Student: The target is a CENP-V/GFA domain-containing protein from Herminiimonas.

Target sequence: MQYRGSCHCGRLAFTAEGEIRQVVECNCSLCSRKGSLLWFVPRTKFAFVAGENESSVYKFNKQVIAHHFCPICGCQPFSFGKDPSGKEIAAINTRCLENIDTSTLPHHHYDGKNV

Starting nanobody, numbered sequentially along the chain: QVQLQESGGGLVQAGGSLRLSCAASGGTSSLYAVGWFRQAPGKEREFVAASFFESDSTYYADSVRGRFTISRDNAKNTVYLEMNSLKPEDTAVYYCAATDQVPIHFRDANFYDFWGQGTQVTVSS

A model of the two together, with the target as the first chain:
């Protein structure tokens, strides 16, 4: 299934392909403040629709994850990183997806403080 | 829907070897990862081994590293766990698990969507 998503103002827009069976809540210092409900896809299943060169990037604590946010409205609709085997993935903030009710999905709590 | 069926469990003496098989059926070619978990009586299910399909990366719990080997026969949709130098503490029900999602935390059983019924392994002293 293909999902469409964006930041609030629409300057960052994307598509992502796959099935959403659960969302992940991470309790690390950044994620706990942002409240993101994450869904992970292979990077090849993510495509920009708008704003590929217009996002700001935040990295912290020697992390390899590139958190992308809209510099105009402040939303963080996606991040790029790697799975444990080194394959490129995208982490999708499902709160930014169109036509999805995240309250109906299983929420998996991940303890990101102990990585 | 993907179905997993383990086989090859049994009774074996300490120091012995055993090979578990996990046959996958249900027609999914999109599996991302497969793993083995085990559960001893009165204990929580614990991670044993995992294999990522495209990268061929393999991972093991510290308690089995060097003794157990996970492998696959993709033509048969079958995953194996070869267990050598078995110890009484390896006694457990062994479960095959798989997912077609990105298992960002592959040691966590909650990231696996498909599970077999389990096969008993008993290691006598």
């Amino acid at each position: 299934m293909q999902y469409r998503g964006s930041c609030h103002c629409g300057r960052l827009a994307f598509t992502a392909e796959g099935e959403i069976r659960q969302v992940v809540e991470c309790n690390c210092s950044l994620c706990s403040r942002k409240g993101s409900l994450l869904w992970f896809v292979p990077r090849t299943k993510f495509a920009f629709v708008a704003g590929e060169n217009e996002s700001s990037v935040y990295k912290f604590n020697k992390q390899v994850i590139a958190h992308h946010f809209c510099p105009i409205c402040g939303c963080q609709p996606f991040s790029f990183g790697k799975d444990p085997s080194g394959k490129e993935i995208a982490a999708i903030n499902t709160r930014c997806l169109e036509n999805i009710d995240t309250s109906t999905l299983p929420h998996h709590h991940y303890d990101g403080k102990n990585v | 829907q993907v179905q997993l069926q383990e086989s090859g469990g049994g009774l074996v003496q300490a120091g012995g070897s055993l090979r578990l098989s996990c046959a996958a059926s249900g027609g999914t070619s999109s599996l991302y990862a497969v793993g083995w978990f085990r559960q001893a009586p009165g204990k929580e299910r614990e991670f044993v081994a995992a294999s990522f399909f495209e990268s061929d990366s393999t991972y093991y719990a510290d308690s089995v590293r060097g003794r157990f080997t996970i492998s696959r026969d993709n033509a048969k949709n079958t995953v194996y766990l070869e267990m050598n130098s078995l110890k009484p503490e390896d006694t457990a029900v062994y479960y095959c698990a798989a997912t077609d999602q990105v298992p960002i935390h592959f040691r966590d059983a909650n990231f696996y969507d498909f599970w077999g019924q389990g096969t008993q392994v008993t290691v006598s002293s």

Tutor: The structures and changes in binding discussed here are all predicted, not measured.

Student: What is the verdict on Asn110 to Val in the binder's CDR3?

Tutor: Neutral, by prediction, so the parent sequence stays. Asn and Val both rest against the target's His108, which suggests that this contact does not need the amide.

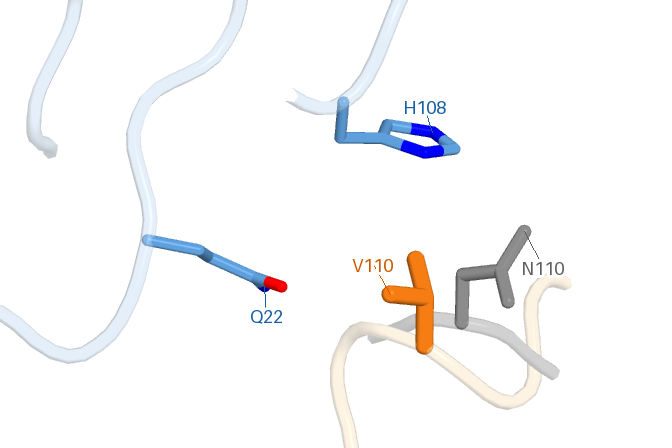
Asn110 to Val beside the target's Gln22 and His108, with the old side chain gray, the new one orange and target residues blue. In every panel, a dashed line is a polar contact in that particular model; the description keeps to bonds found in a majority of the models.

Student: How would Asp100 to Phe, also in CDR3, change engagement with the target?

Tutor: It is predicted to weaken engagement, and is dropped. Asp100 forms a salt bridge with the target's Arg21, though it sits near the like-charged Glu19. Phe lies against both but cannot pair with a charge. The salt bridge may be worth more than relief from repulsion, although contacts also shift elsewhere.

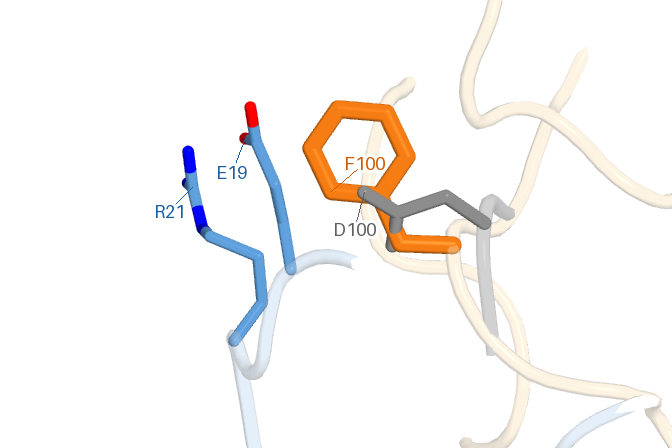
Asp100 to Phe near the target's Glu19 and Arg21, with the old binder laid onto the new pose.

Student: Take Ser55 to Gln and Ser57 to Tyr in CDR2, with Ile104 to Phe in CDR3. Improvement or regression?

Tutor: A large predicted regression. In the parent sequence, Ser55 hydrogen-bonds to the target's Ser85, Ser57 grazes that residue, and Ile104 leans on the target's Phe40. The mutant cannot be placed reliably on the target. Every replacement adds bulk, so crowding is plausible, but none can be singled out.

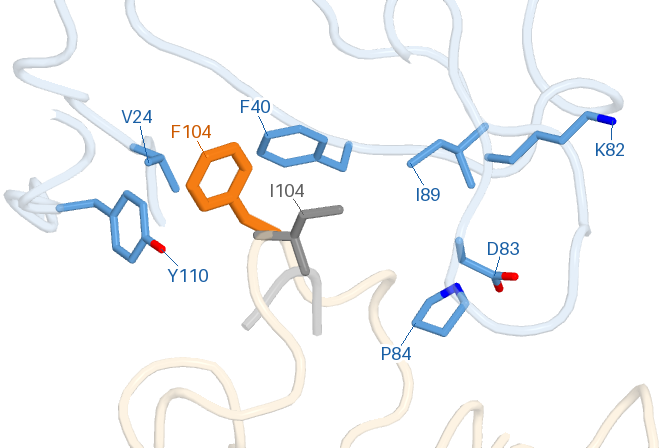
Ile104 to Phe among target residues including Phe40, Pro84, Ile89 and Tyr110.

Student: Should I expect Phe52 to Leu in CDR2, with Gln101 to Arg and Phe106 to Arg in CDR3, to leave binding intact?

Tutor: Expect a change, much for the worse, again with no trustworthy docked structure. The parent's Phe52 covers the target's Pro84 and Ser85, and Phe106 also meets Pro84. Gln101 only brushes the target's Glu19, Arg21 and Trp39. Losing aromatic rings around the proline could hurt, as could positive charge near Arg21, but this mutant cannot separate them.

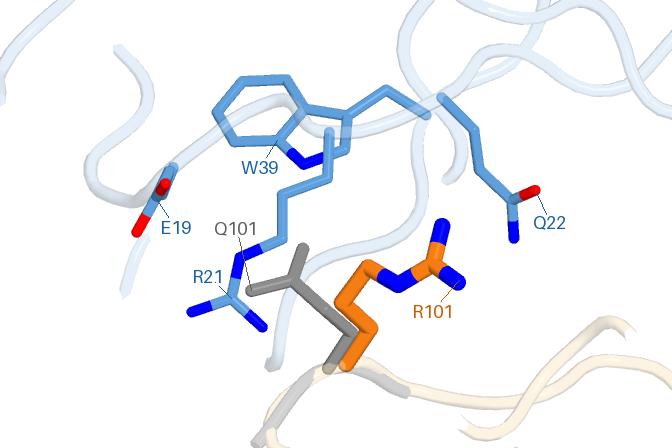
Gln101 to Arg near the target's Glu19, Arg21, Gln22 and Trp39, with the mutant laid onto the earlier design's pose.

Student: What is the verdict on Gln101 to Asn?

Tutor: Beneficial in the predictions, and this becomes the parent sequence. Where Gln made only glancing contact, Asn hydrogen-bonds to the target's Trp39 and the backbone of Glu19. Shortening the side chain by one carbon apparently puts the amide where its partners are. The binder's Phe114 also settles against the target's Arg21, while its Glu54 stops leaning on Lys87.

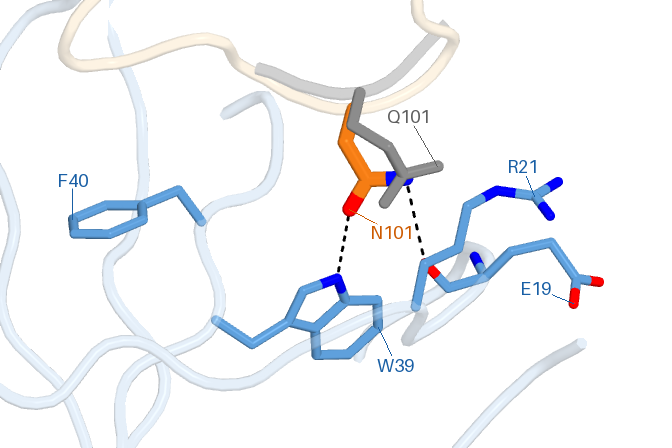
Gln101 to Asn with the target's Glu19, Arg21, Trp39 and Phe40.

Student: How would Ile104 to Val affect engagement?

Tutor: Predicted engagement is about unchanged, so Ile stays. Both branched, hydrophobic side chains reach the target's Phe40, and the extra carbon of Ile seems to add little.

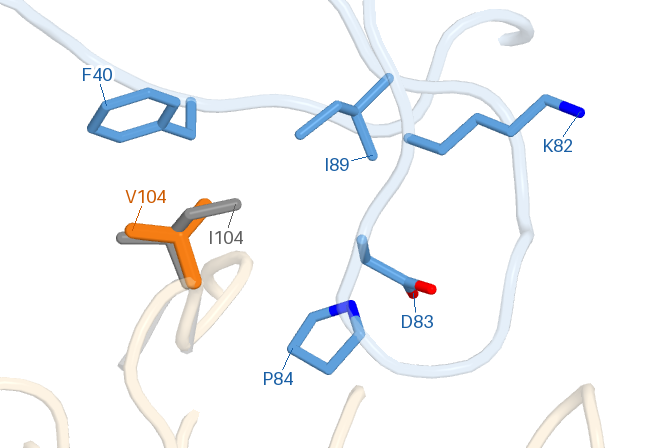
Ile104 to Val among target residues including Phe40, Pro84 and Ile89.

Student: Is Phe114 to Leu, in CDR3, an improvement or a regression?

Tutor: A predicted regression, so Phe is kept. Its ring lies against the target's Arg21, whereas Leu makes no lasting contact with the target. An aromatic face can interact favorably with arginine's flat, charged end, so hydrophobicity alone is probably not enough here.

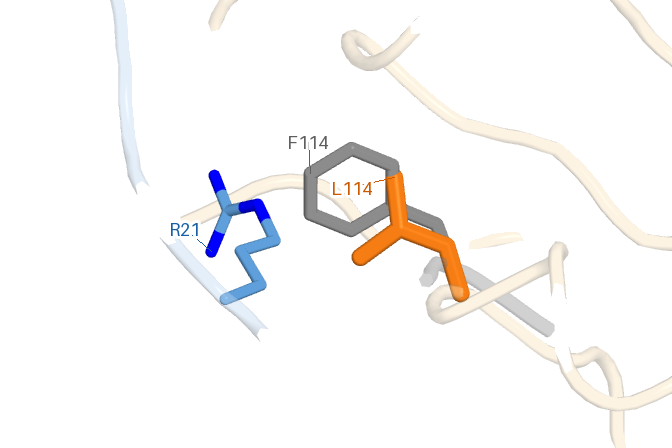
Phe114 to Leu beside the target's Arg21.

Student: Would Asp113 to Phe, next door, leave binding intact or change it?

Tutor: It changes predicted binding for the better, and joins the parent sequence. Asp113 touches the target's Arg21 and forms a salt bridge with it. Phe gives up the charge pairing but spreads across both Arg21 and Gln22. With the binder's Asp100 still available to pair with the arginine, broader coverage may be more useful than another acid. The same replacement can thus fare differently at two positions facing one target residue.

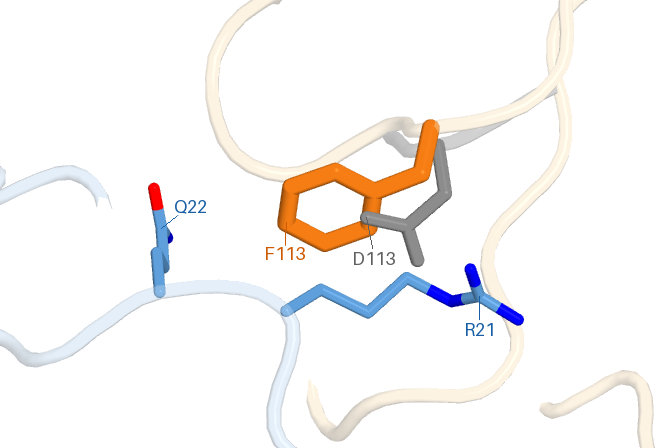
Asp113 to Phe with the target's Arg21 and Gln22.

Student: What is the verdict on His105 to Glu, Phe106 to Tyr and Asn110 to His together, all in CDR3?

Tutor: Beneficial, as computed, and all three are carried forward. Glu105 rests on the target's Tyr110 as His did, and Tyr106 preserves the contact with Pro84. The binder's His110 stays against the target's His108 and adds a hydrogen bond from its own backbone to Gln22. The binder's Ile104 now also reaches Tyr110, while Phe52 leaves Ser85. The loop may be better seated, but the credit belongs to the set.

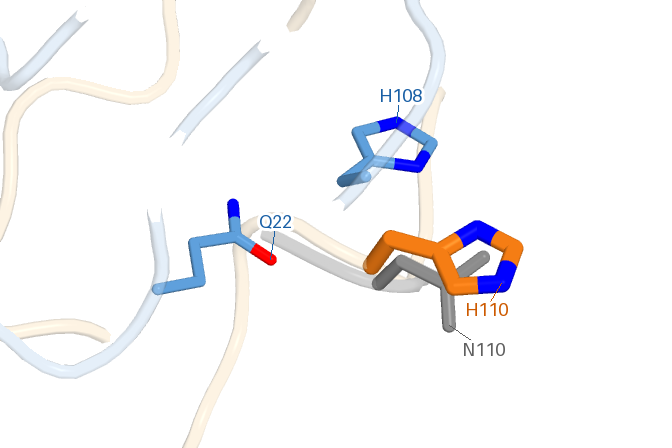
Asn110 to His beside the target's Gln22 and His108.

Student: What would Val102 to Leu, in CDR3, do to engagement?

Tutor: It weakens modelled engagement, so Val stays. Both sit among the target's Phe40, Val41, Pro42 and Ile89. With Leu, however, the binder's Tyr32 in CDR1 and Phe52 lose their hold on the target's Asp83, despite some new contacts elsewhere. I infer that Val already fills this hydrophobic site and the longer side chain nudges the binder out of position.

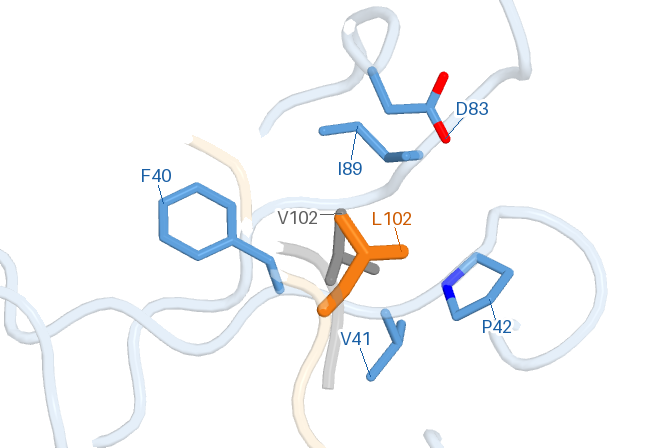
Val102 to Leu among the target's Phe40, Val41, Pro42, Asp83 and Ile89.

Student: Do Ser55 to Thr and Ser57 to Ala, with Phe111 to Trp in CDR3, make an improvement or a regression?

Tutor: Neither; the mutant is predicted to perform on par, and the parent sequence stands. Thr55 keeps the hydrogen bond to the target's Ser85, and both it and Ala57 nestle against that residue. Trp111 retains Phe's contacts with the target's Val24 and His108, reaches Phe40 and hydrogen-bonds to His108. Other hydrogen bonds are lost, so the gains may be offset.

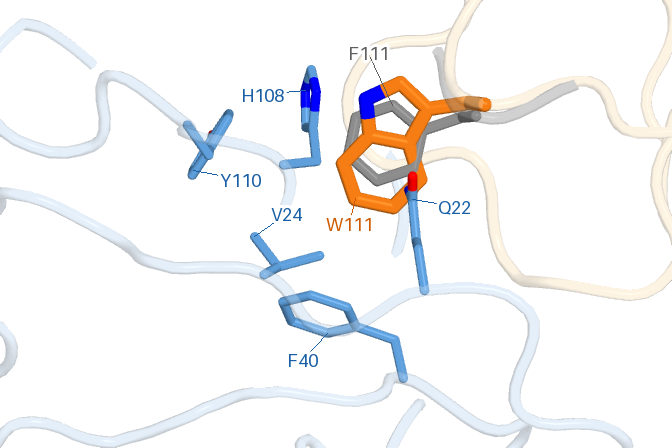
Phe111 to Trp with target residues including Val24, Phe40 and His108.

Student: Should I expect Phe111 to Trp alone to change binding?

Tutor: Expect it to stay about the same, so Phe remains. The binder's Trp111 and Glu105 gain hydrogen bonds to the target's His108, but its Asp108 loses one there, and its His110 loses the backbone bond to Gln22. The larger ring fits, yet it seems to exchange interactions with little net benefit.

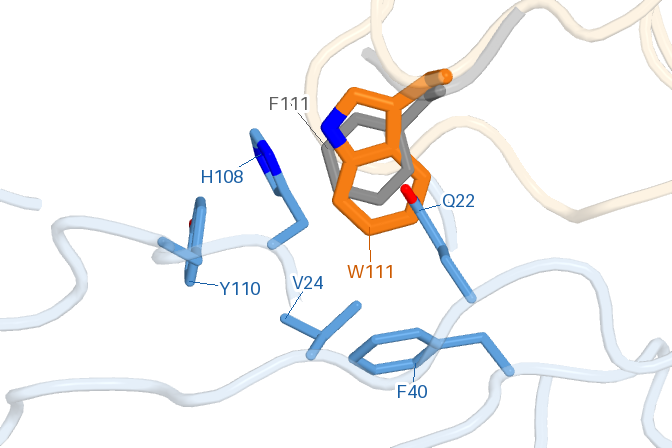
Phe111 to Trp alone, near the target's Gln22, Val24, Phe40, His108 and Tyr110.

Student: And the verdict on Ser57 to Ala alone?

Tutor: Computed to be neutral, and not adopted. Either residue merely skims the target's Ser85, so the hydroxyl appears dispensable.

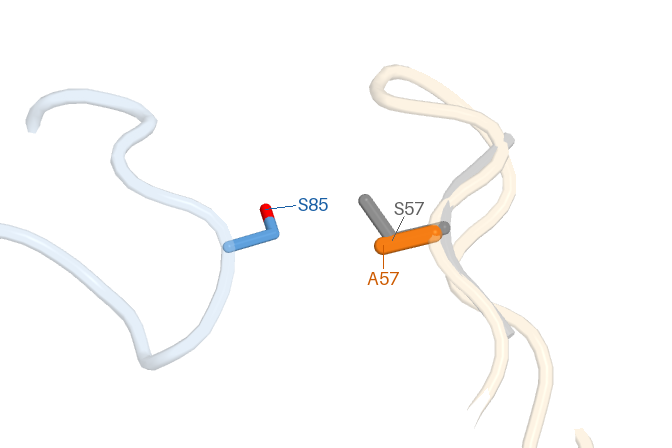
Ser57 to Ala near the target's Ser85.

Student: How would Asp56 to Gly in CDR2, Arg107 to Tyr in CDR3 and Phe111 to Trp change engagement?

Tutor: They leave predicted engagement much as it is, and the parent sequence is retained. Binder positions 56 and 107 have no persistent contact with the target before or after, which may explain why such different chemistry is tolerated. Trp111 brings the same exchange of hydrogen bonds as before.

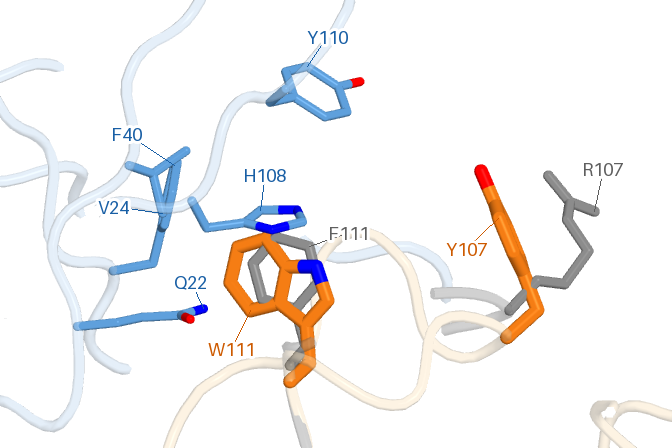
Phe111 to Trp and Arg107 to Tyr, with target residues including Val24, Phe40 and His108.

Student: Is the mutant with Ser57 to Val, His110 to Phe and Phe111 to Gly an improvement or a regression?

Tutor: A large regression in the predictions, so it is discarded. Val57 gains contact with the target's Ser85. Phe110 still meets the target's His108 but lacks the backbone bond to Gln22. Gly111 abandons Val24 and His108 and only grazes Gln22. Removing that ring leaves a hydrophobic surface uncovered and may loosen the loop. It is a likely cause, though Gly is not tested alone.

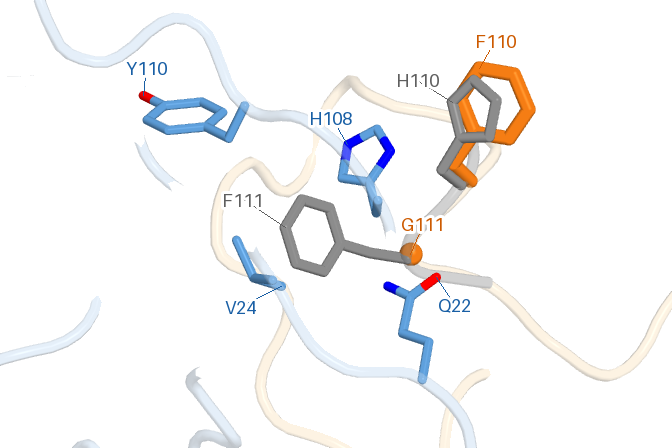
His110 to Phe and Phe111 to Gly, with the target's Gln22, Val24, His108 and Tyr110.

Student: Would Ser55 to Thr, Arg107 to Tyr and Phe111 to Trp leave binding intact?

Tutor: Intact, according to the predictions, and none is carried forward. Thr55 keeps its hydrogen bond to the target's Ser85, Tyr107 stays clear of the target, and Trp111 again reaches Phe40 while reshuffling the bonds around His108. Combining these replacements reveals no hidden benefit.

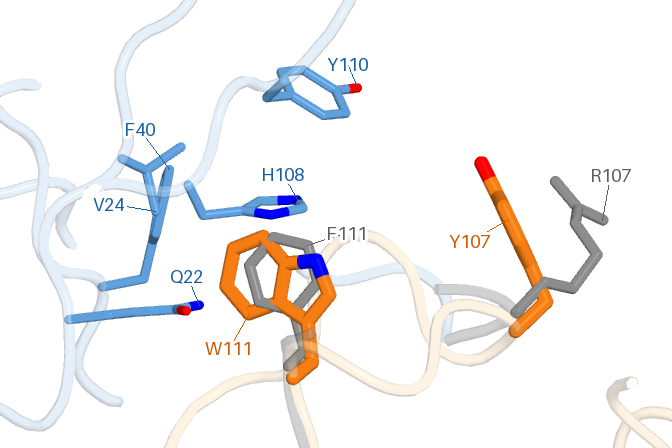
Arg107 to Tyr and Phe111 to Trp, near target residues including Gln22, Phe40 and His108.

Student: What is the verdict on Ser55 to Thr by itself?

Tutor: Predicted neutral, so Ser stays. Both hydroxyls bond to the target's Ser85, and Thr trades contact with Lys87 for a closer fit to Ser85. The binder's Glu54 gains a salt bridge to Lys87, and Phe52 regains Ser85. The contacts do not explain why these additions bring no gain.

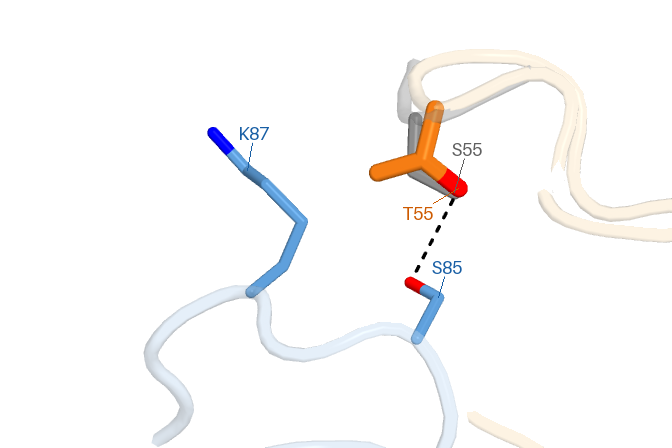
Ser55 to Thr with the target's Ser85 and Lys87.

Student: How would Tyr59 to Gln in CDR2, Asn101 to Phe and Phe114 to Asp change engagement?

Tutor: They greatly weaken predicted engagement, and are set aside. Tyr59 hydrogen-bonds to the backbone of the target's Pro84 and Ser85, while Gln hardly reaches Pro84. Phe101 lies against the target's Arg21, Gln22 and Trp39 but cannot make Asn's hydrogen bonds. Asp114 scarcely meets Arg21, despite the opposite charge. That fits the earlier sign that position 114 favors a ring, but any of these losses could contribute.

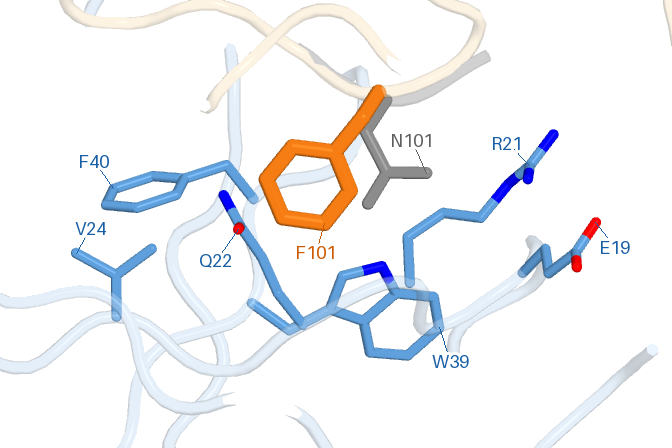
Asn101 to Phe among target residues including Glu19, Arg21, Gln22 and Trp39.

Student: Which design is best overall?

Tutor: The one carrying Gln101 to Asn, His105 to Glu, Phe106 to Tyr, Asn110 to His and Asp113 to Phe. It is predicted to bind far better than the starting nanobody, with a confidently modelled interface.

Its sequence is: QVQLQESGGGLVQAGGSLRLSCAASGGTSSLYAVGWFRQAPGKEREFVAASFFESDSTYYADSVRGRFTISRDNAKNTVYLEMNSLKPEDTAVYYCAATDNVPIEYRDAHFYFFWGQGTQVTVSS

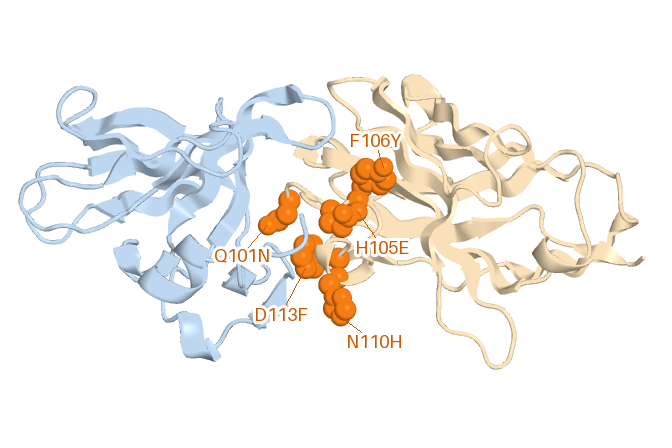
The whole final complex, with the target pale blue, the binder pale orange and side chains that differ from the start as orange spheres.

Student: So what does this target want from a binder?

Tutor: The predictions favor an interface carried mainly by CDR3. Around the target's Arg21, they favor an acid at binder position 100 and aromatic rings at 113 and 114. At 101 they favor a short amide that can bond to the target's Trp39 and Glu19 backbone.

The target's hydrophobic strands suit a compact Val at binder position 102, Ile or Val at 104, and Phe or Trp at 111. The binder's Glu105, Tyr106 and His110 are favored as a set. On the target's loop from Asp83 to Ser85, the best model keeps the binder's Tyr32, Phe52 and Tyr59 and a small hydroxyl side chain at 55, though those aromatics are never replaced singly. Positions 56 and 107 appear tolerant.

The predictions argue against lengthening Val102, trading Asp100 for Phe or removing the ring at 114. Less certainly, since these come in combinations, they discourage Gly at 111, Arg or Phe at 101, and added bulk at 55, 57 and 104 together.